# Mutational analysis of a nanobody against bacterial ferredoxin

The target was a bacterial ferredoxin with this sequence: MPHSIVTGICEGVADCVSACPVACIHPGPGKNVKGTDWYWIDFATCIDCGICLQVCPVEGAILPEERPDLQKTP

The starting binder was a nanobody, numbered sequentially along its chain: QVQLVESGGGMVQPGGSLRLSCAASGFTFSDYFMSWVRRAPGKGPEWVSTIDSKGKNLYYADSVKGRFTISRDNAKNTLYLQMNSLKPEDTALYYCARGAKWDGDDDESAHWGQGTQVTVSS

Folding the sequences together gives this model.
Amino acid sequence: MPHSIVTGICEGVADCVSACPVACIHPGPGKNVKGTDWYWIDFATCIDCGICLQVCPVEGAILPEERPDLQKTP
Amino acid sequence: QVQLVESGGGMVQPGGSLRLSCAASGFTFSDYFMSWVRRAPGKGPEWVSTIDSKGKNLYYADSVKGRFTISRDNAKNTLYLQMNSLKPEDTALYYCARGAKWDGDDDESAHWGQGTQVTVSS
């Protein structure tokens, strides 16, 4: 299963983008509800490696499952 | 032009060791996370290991922890993977992969080398 970014919890750190070996993580337009940049994972490209979860400093921002309901444009 | 050239693959018996190298050019190597990704025959890509730009934080897939060691030499623009206690399931084409650097200029492309073949069989 691909990983998901909970876009309402993301704080724009972007360590997940830097670490992704397949570059499946992309910036979203505008700001999220926290007023920060936010990112999203292309589920079709994700290889389910979990490195994004390991590097993200924001608890709860990344889940090890496909959750399109939580990775919505804020 | 970004280039990643893997080497060091070969045939080895179970329990053996190999050291893979990846020579990088065309970008500032010390600014990027680097990864090893492998592709076994008939399978999709499987992440193996990642190292941050400074070599401080090292990450491993559960299947290789304790057997594989990722390292980098930023002065030589080279990424390494020391593989010990090799098993038949480690047989794959091993790719060196550069992470993205998000600053608005590097627009999300993955960059992989051509791969180096590792074959573990008795």
């Amino acid at each position: 299963m691909p990983h998901s970014i909970v876009t309402g919890i993301c704080e724009g750190v972007a360590d997940c983008v830097s670490a992704c070996p397949v570059a499946c993580i992309h910036p979203g337009p505008g700001k999220n509800v926290k007023g920060t940049d936010w990112y999203w994972i292309d589920f079709a490209t994700c290889i389910d490696c979990g490195i994004c979860l390991q590097v993200c400093p924001v608890e709860g921002a990344i889940l090890p499952e496909e959750r399109p309901d939580l990775q919505k444009t804020p | 032009q970004v280039q990643l050239v893997e080497s060091g693959g070969g045939m080895v018996q179970p329990g053996g060791s190999l050291r893979l190298s990846c020579a990088a050019s065309g970008f500032t190597f010390s600014d990027y996370f680097m990864s090893w990704v492998r592709r076994a025959p008939g399978k999709g890509p499987e992440w193996v290991s990642t190292i941050d730009s400074k070599g401080k934080n090292l990450y491993y897939a559960d299947s290789v922890k304790g057997r594989f060691t990722i390292s980098r030499d930023n002065a030589k623009n080279t990424l390494y993977l020391q593989m010990n206690s090799l098993k038949p399931e480690d047989t794959a084409l091993y790719y060196c992969a550069r992470g993205a650097k998000w600053d608005g200029d590097d627009d999300e492309s993955a960059h992989w080398g051509q791969g180096t073949q590792v074959t573990v069989s008795s």

All structures and changes in binding were computed by a predictive model, and none was measured.

## The CDR3 loop

Trial 1 changed serine 109 to proline in the binder's CDR3, where the serine only grazed target Ala23. Introducing this mutation was predicted to leave affinity about the same. Proline made no lasting contact with the target, suggesting that the position contributed little, and Ser109 was retained.

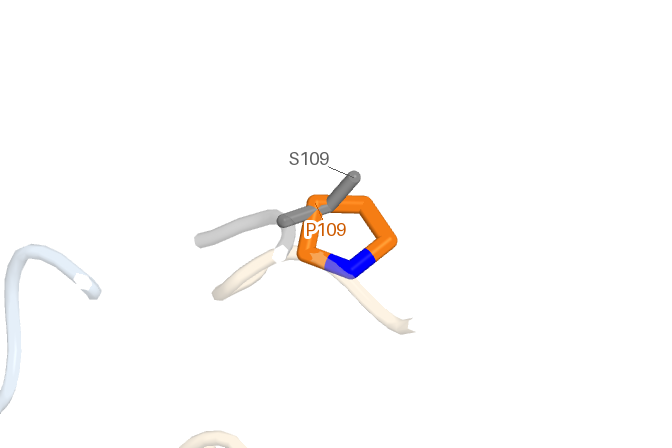
Serine 109 to proline, with the old side chain in gray and the new one in orange; target residues, blue in other close-ups, are too distant to appear. In every panel, a dashed line is a polar contact in that particular model; the text follows the consensus of the predictions, so the two can differ.

Trial 2 changed alanine 100 to tryptophan, at a CDR3 position in light contact with target Val17, Ser18 and Cys20. With this mutation, the target was expected to be held more weakly. The variant could not be placed reliably on the target, so its contacts were unknown, though the large indole may have lacked room.

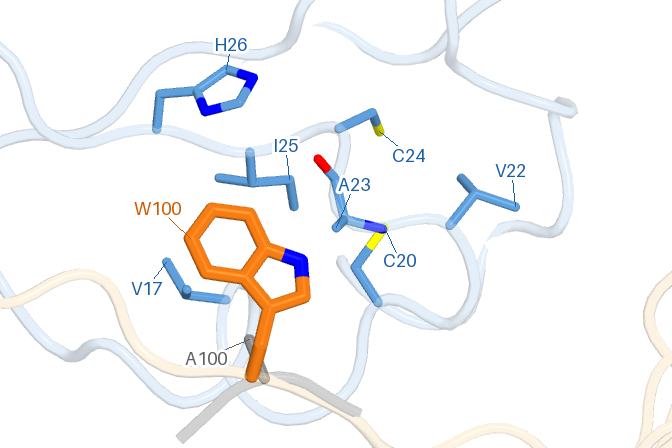
Alanine 100 to tryptophan, near target Val17, Cys20 and Val22 through His26.

Trial 3 changed aspartate 107 to tyrosine, replacing a CDR3 residue that had no consistent partner on the target. The computed verdict was a large stabilization of binding, and the variant became the running best. Tyr107 lay against target His26 and Pro27 and hydrogen-bonded to the histidine, while binder Ala110 gained contact with target Ala23. The aromatic ring probably covered a surface that the short, charged aspartate could not use.

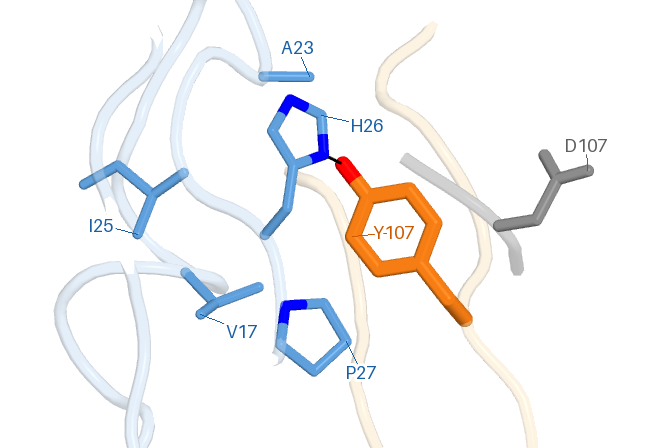
Aspartate 107 to tyrosine, with target Val17, His26 and Pro27.

Trial 4 changed tryptophan 102 to tyrosine in CDR3, where the indole rested on target Pro27 and Tyr39. The mutation weakened predicted binding. Tyrosine reached both residues, but binder Tyr107 lost target Pro27 and binder Ala110 lost target Ala23. The larger ring may therefore have helped to seat the rest of the loop.

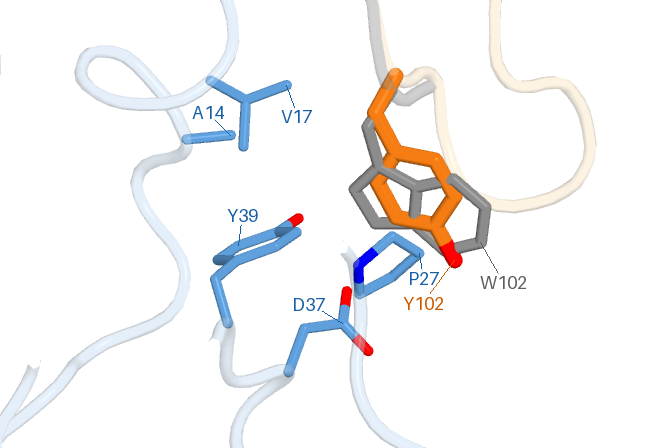
Tryptophan 102 to tyrosine, with target Pro27, Asp37 and Tyr39.

Trial 5 changed alanine 100 to phenylalanine; in the running best, this alanine sat against target Val17. Introducing the ring greatly lowered predicted affinity. Phe100 touched target Val17 and Ala23 and formed a backbone-to-backbone hydrogen bond with Ser18, and binder Tyr107 also reached Val17. However, binder Trp102 lost target Pro27 and Tyr39, and binder Ala110 lost target Ala23. Together with the tryptophan variant, this suggested that bulk at position 100 disturbed the fit of CDR3.

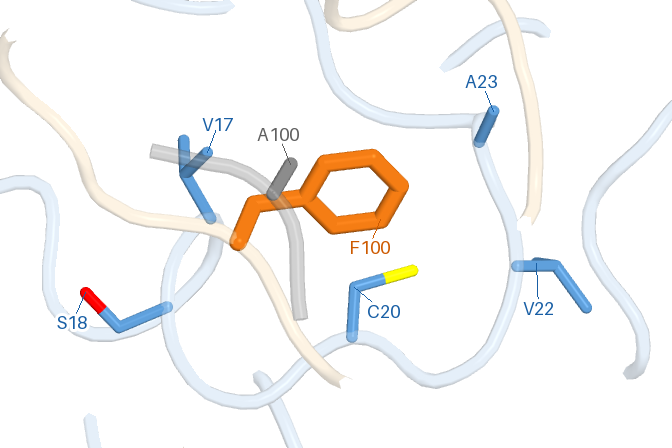
Alanine 100 to phenylalanine, with target Val17, Ser18 and Ala23.

## CDR2 and the helix bearing target Ile51

Trial 6 changed tyrosine 59 to serine in CDR2, where the ring lay across the target's helical residues Ile51, Gln54 and Val55. The mutant was predicted to hold the target more weakly. Serine hydrogen-bonded to Gln54 but gave up the packing on all three residues, and binder Ala110 lost target Ala23. One polar bond apparently could not replace a broad, largely nonpolar contact.

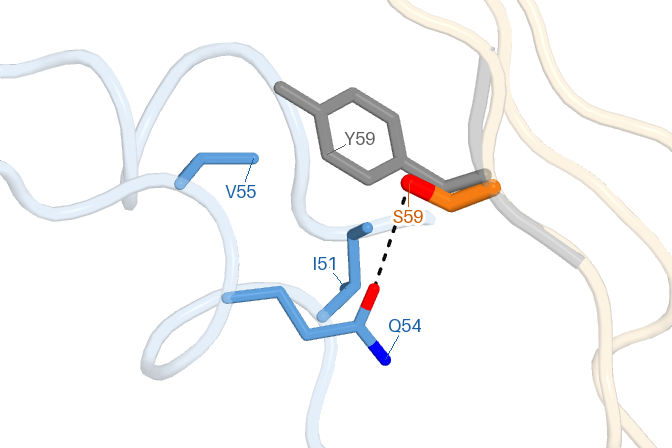
Tyrosine 59 to serine, with target Ile51, Gln54 and Val55.

Trial 7 changed threonine 50 to leucine, at a CDR2 position that touched target Ile51. The model judged the mutation stabilizing for binding, and Leu50 joined Tyr107 in the running best. Leucine kept Ile51 and also reached target Ala19, although binder Ala110 lost its packing against target Ala23. A longer, wholly nonpolar side chain probably suited Ala19 and Ile51 better than one bearing a hydroxyl.

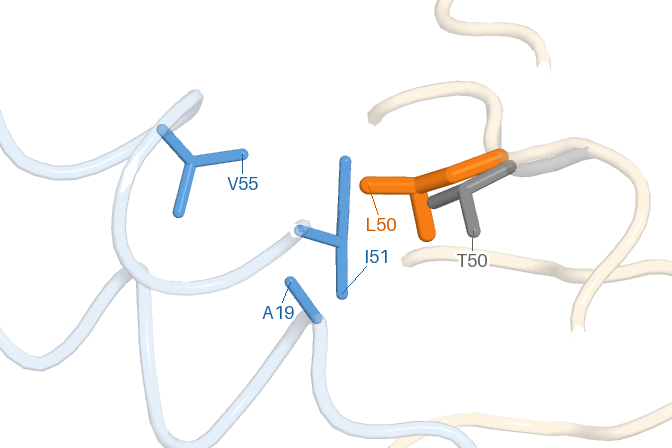
Threonine 50 to leucine, with target Ala19, Ile51 and Val55.

## The middle and ends of CDR3

Trial 8 changed tryptophan 102 to tyrosine in the binder that now carried Leu50. Here the tryptophan contacted target Pro27 and Tyr39 and also hydrogen-bonded to Asp37. The mutation sharply weakened modelled binding. Tyrosine touched target Val17, Pro27 and Tyr39 but made no bond to Asp37, while binder Ala100 lost target Val17 and binder Tyr107 lost target Pro27. Both the shape of the indole and its NH donor seemed to matter.

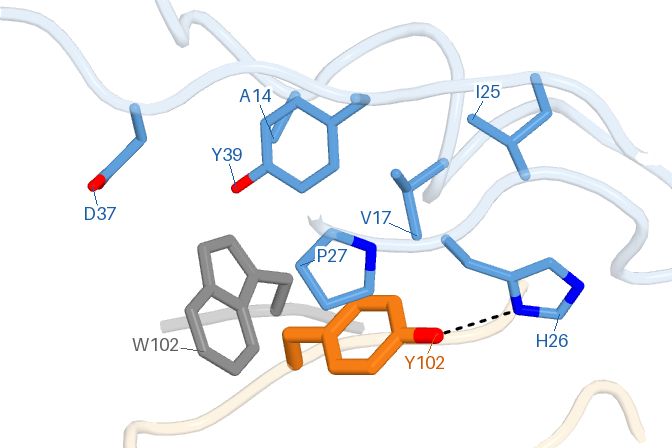
Tryptophan 102 to tyrosine, with target Val17, Pro27, Asp37 and Tyr39.

Trial 9 changed glycine 104 to asparagine, at a point where CDR3 just brushed target Asp37. Introducing this side chain lowered predicted affinity by a wide margin. Asparagine found no stable partner, and binder Trp102 gained a hydrogen bond to target Tyr39, so the contacts did not explain the loss. The loop may have needed a backbone conformation that glycine adopts more easily than other residues.

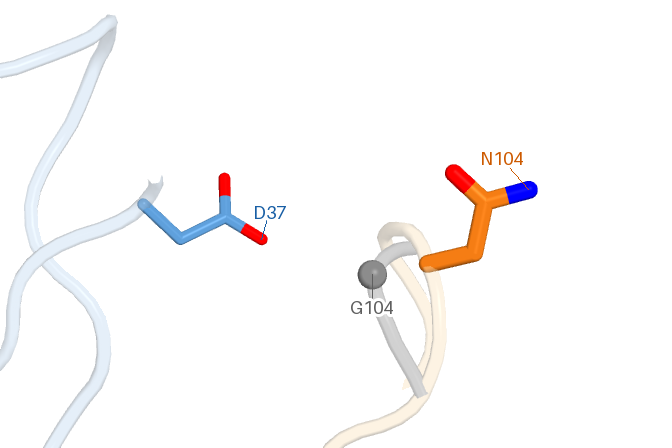
Glycine 104 to asparagine, with target Asp37.

Trial 10 changed alanine 110 to asparagine near the end of CDR3, where the alanine now made only marginal contact with target Pro21 and Ala23. With this mutation, the target was expected to be held more tightly, and Asn110 was carried forward with Leu50 and Tyr107. Asparagine hydrogen-bonded to the Pro21 backbone and settled against Ala23. Donating a bond from its amide to a backbone carbonyl probably outweighed the accompanying loss of contact between binder Ala100 and target Val17.

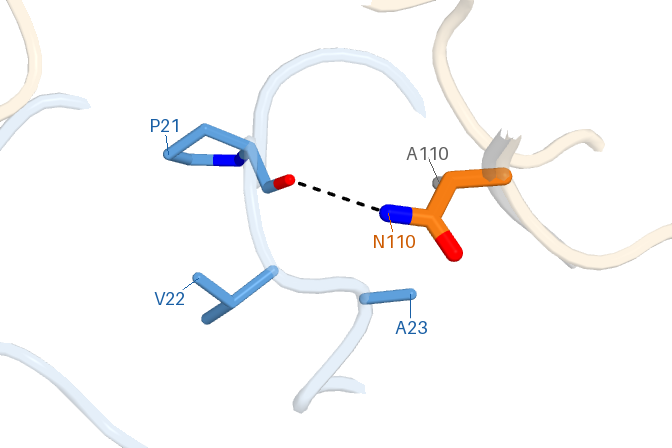
Alanine 110 to asparagine, with target Pro21, Val22 and Ala23.

Trial 11 changed glycine 99 to asparagine at the other end of CDR3, where the glycine scarcely reached target Ser18. The predicted effect on binding was strongly destabilizing. Asn99 pressed against Ser18 and hydrogen-bonded to the target backbone at Ser18 and Ala19. Binder Trp102 switched its hydrogen bond from target Asp37 to Tyr39, binder Tyr107 gained target Val17, and binder Tyr59 lost target Gln54. Making room for the side chain may have shifted the interface at a cost that the new bonds did not repay.

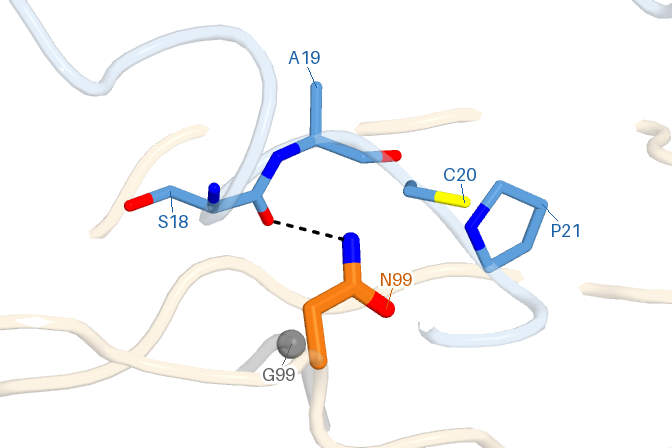
Glycine 99 to asparagine, with target Ser18 through Pro21.

## Across the three binding loops

Trial 12 changed phenylalanine 33 to histidine in CDR1, where the ring covered the target's helical residues Ser18 and Ala19. The mutation weakened computed binding. Histidine kept Ser18 but lost Ala19, probably because the smaller, more polar ring was a poorer partner for a methyl group.

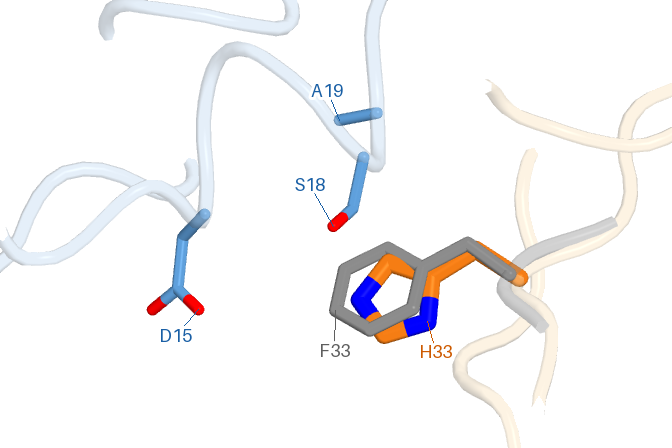
Phenylalanine 33 to histidine, with target Asp15, Ser18 and Ala19.

Trial 13 changed tyrosine 59 to tryptophan, at the CDR2 position spanning target Ile51, Gln54 and Val55. Introducing the larger ring kept predicted affinity about level, and Tyr59 stayed in the running best. Tryptophan touched the same three residues. Set beside the serine variant, this suggested that an aromatic face was useful here but that extra size added little.

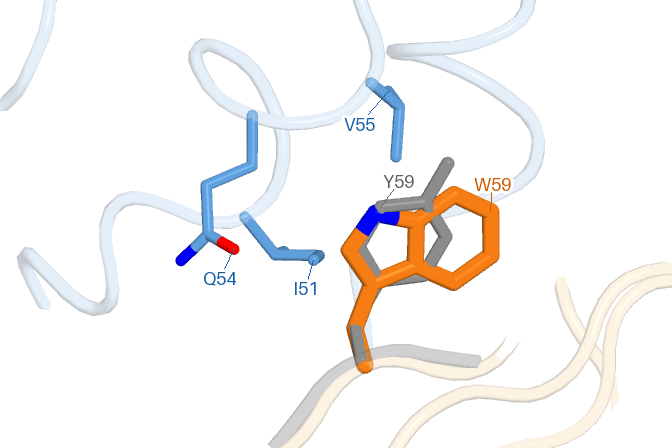
Tyrosine 59 to tryptophan, with target Ile51, Gln54 and Val55.

Trial 14 changed tryptophan 102 to tyrosine, this time with Asn110 present in the binder. The tryptophan still lay on target Pro27 and Tyr39 and bonded to Asp37. The target was predicted to be held more weakly by the mutant. Tyrosine preserved both packing contacts but not the hydrogen bond. The same mutation had now fared worse in three backgrounds, including one without that bond, so the preference for tryptophan probably involved its broader ring as well.

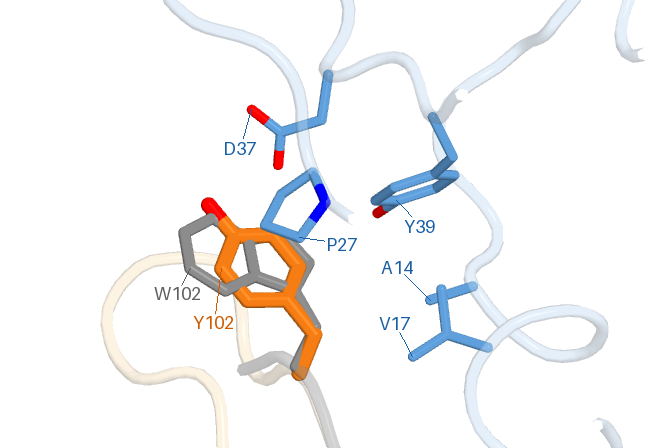
Tryptophan 102 to tyrosine, near target Ala14, Val17, Pro27, Asp37 and Tyr39.

Trial 15 changed glycine 104 to histidine, where CDR3 skimmed target Asp37. The computed verdict was a large destabilization of binding. Histidine made only the same faint contact, and binder Trp102 lost its hydrogen bond to Asp37. Since asparagine had also been costly without breaking that bond, a need for glycine's small size or backbone freedom was the likelier common cause.

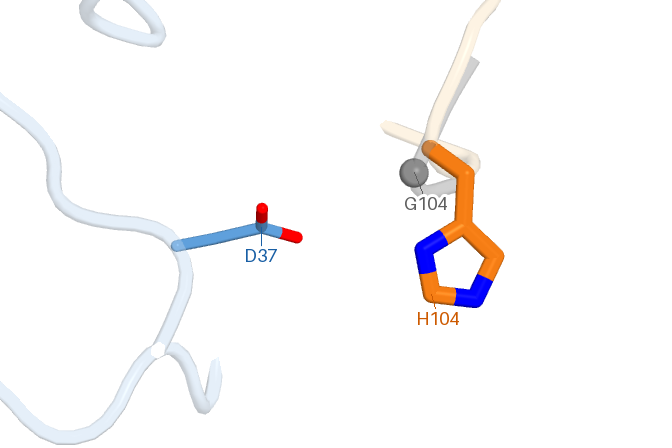
Glycine 104 to histidine, with target Asp37.

Trial 16 changed phenylalanine 33 to tryptophan, replacing the CDR1 ring that rested on target Ser18 and Ala19. The mutation left predicted binding much as it was, and Phe33 was kept. Tryptophan retained both partners and added target Asp15 and Val55, but binder Tyr59 lost target Gln54. Gains and losses may have cancelled, while the Ala19 contact that histidine had forfeited was preserved.

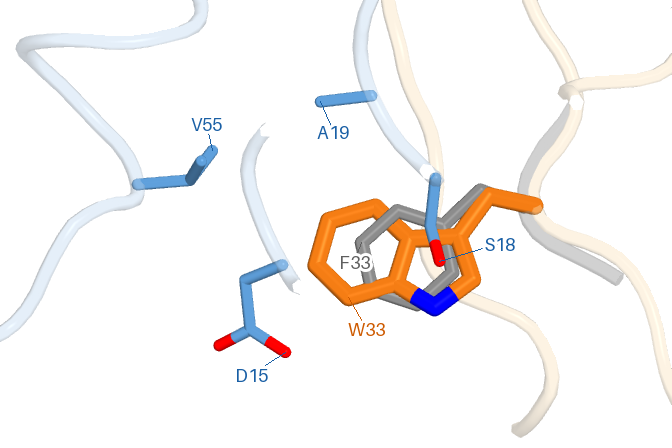
Phenylalanine 33 to tryptophan, with target Asp15, Ser18, Ala19 and Val55.

Trial 17 changed tyrosine 107 to methionine in CDR3. In the running best, the tyrosine leaned on target Pro27 and no longer showed its earlier bond to His26. Introducing methionine lowered the expected affinity. It touched target Val17 and Pro27, but binder Trp102 lost its hydrogen bond to target Asp37. A rigid ring may have supported this part of the loop better than a flexible chain.

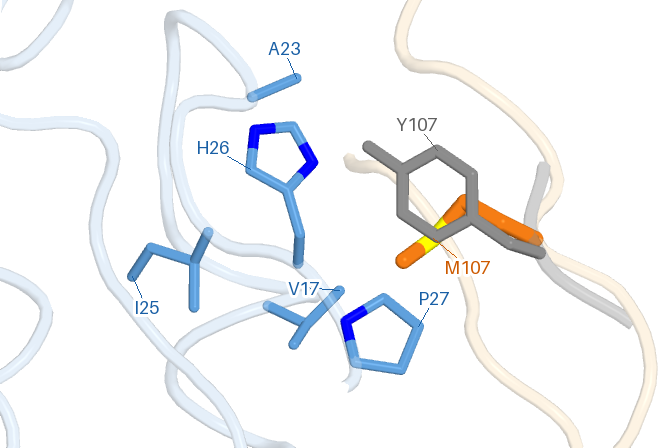
Tyrosine 107 to methionine, with target Val17, His26 and Pro27.

Trial 18 changed serine 35 to phenylalanine in CDR1, where the serine lightly touched target Ala19 and Pro21. With this mutation, the target was predicted to be held far more weakly. Phe35 met Pro21, binder Ala100 and Tyr107 both gained target Val17, and Ala100 formed a backbone hydrogen bond to target Ser18. These added contacts did not account for the result, although a large ring in a space suited to serine could have strained the fit.

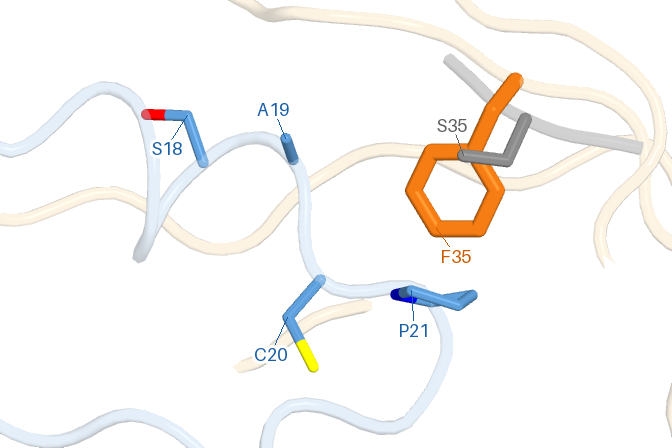
Serine 35 to phenylalanine, with target Ser18 through Pro21.

## The whole interface

The best design overall was the variant from trial 10, which combined threonine 50 to leucine, aspartate 107 to tyrosine and alanine 110 to asparagine. It was predicted to bind far better than the starting nanobody, and its interface was modelled with confidence.

Its sequence was: QVQLVESGGGMVQPGGSLRLSCAASGFTFSDYFMSWVRRAPGKGPEWVSLIDSKGKNLYYADSVKGRFTISRDNAKNTLYLQMNSLKPEDTALYYCARGAKWDGDDYESNHWGQGTQVTVSS

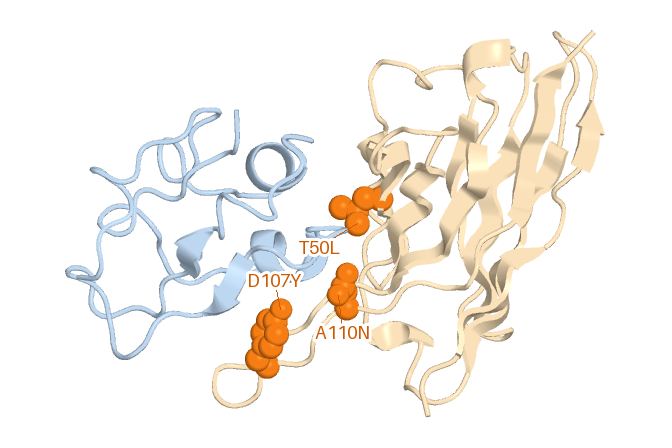
The final complex, with the target in pale blue, the binder in pale orange and the side chains that differ from the start as orange spheres.

The predictions favored nonpolar cover over the target's helical residues. Binder position 33 suited phenylalanine or tryptophan against target Ser18 and Ala19, position 50 suited leucine between target Ala19 and Ile51, and position 59 suited tyrosine or tryptophan across target Ile51, Gln54 and Val55. Two framework residues, neither of them varied, also took part: Trp47 lay against target Pro21, Cys49 and Ile51, and Trp112 hydrogen-bonded to the Pro21 backbone.

In CDR3, the predictions favored two aromatic residues around target Pro27, namely Tyr107 and Trp102, with the tryptophan also contacting target Tyr39 and bonding to Asp37. They further favored asparagine at binder position 110 as a hydrogen bond donor to the target backbone.

The predictions argued against replacing the binder's aromatic residues with smaller, more polar or more flexible ones, and against enlarging its Ser35, Gly99, Ala100 or Gly104. Larger side chains at these small positions often made new contacts, yet every one tried lowered predicted binding, which suggests that an added contact helps only when the rest of the interface can accommodate it.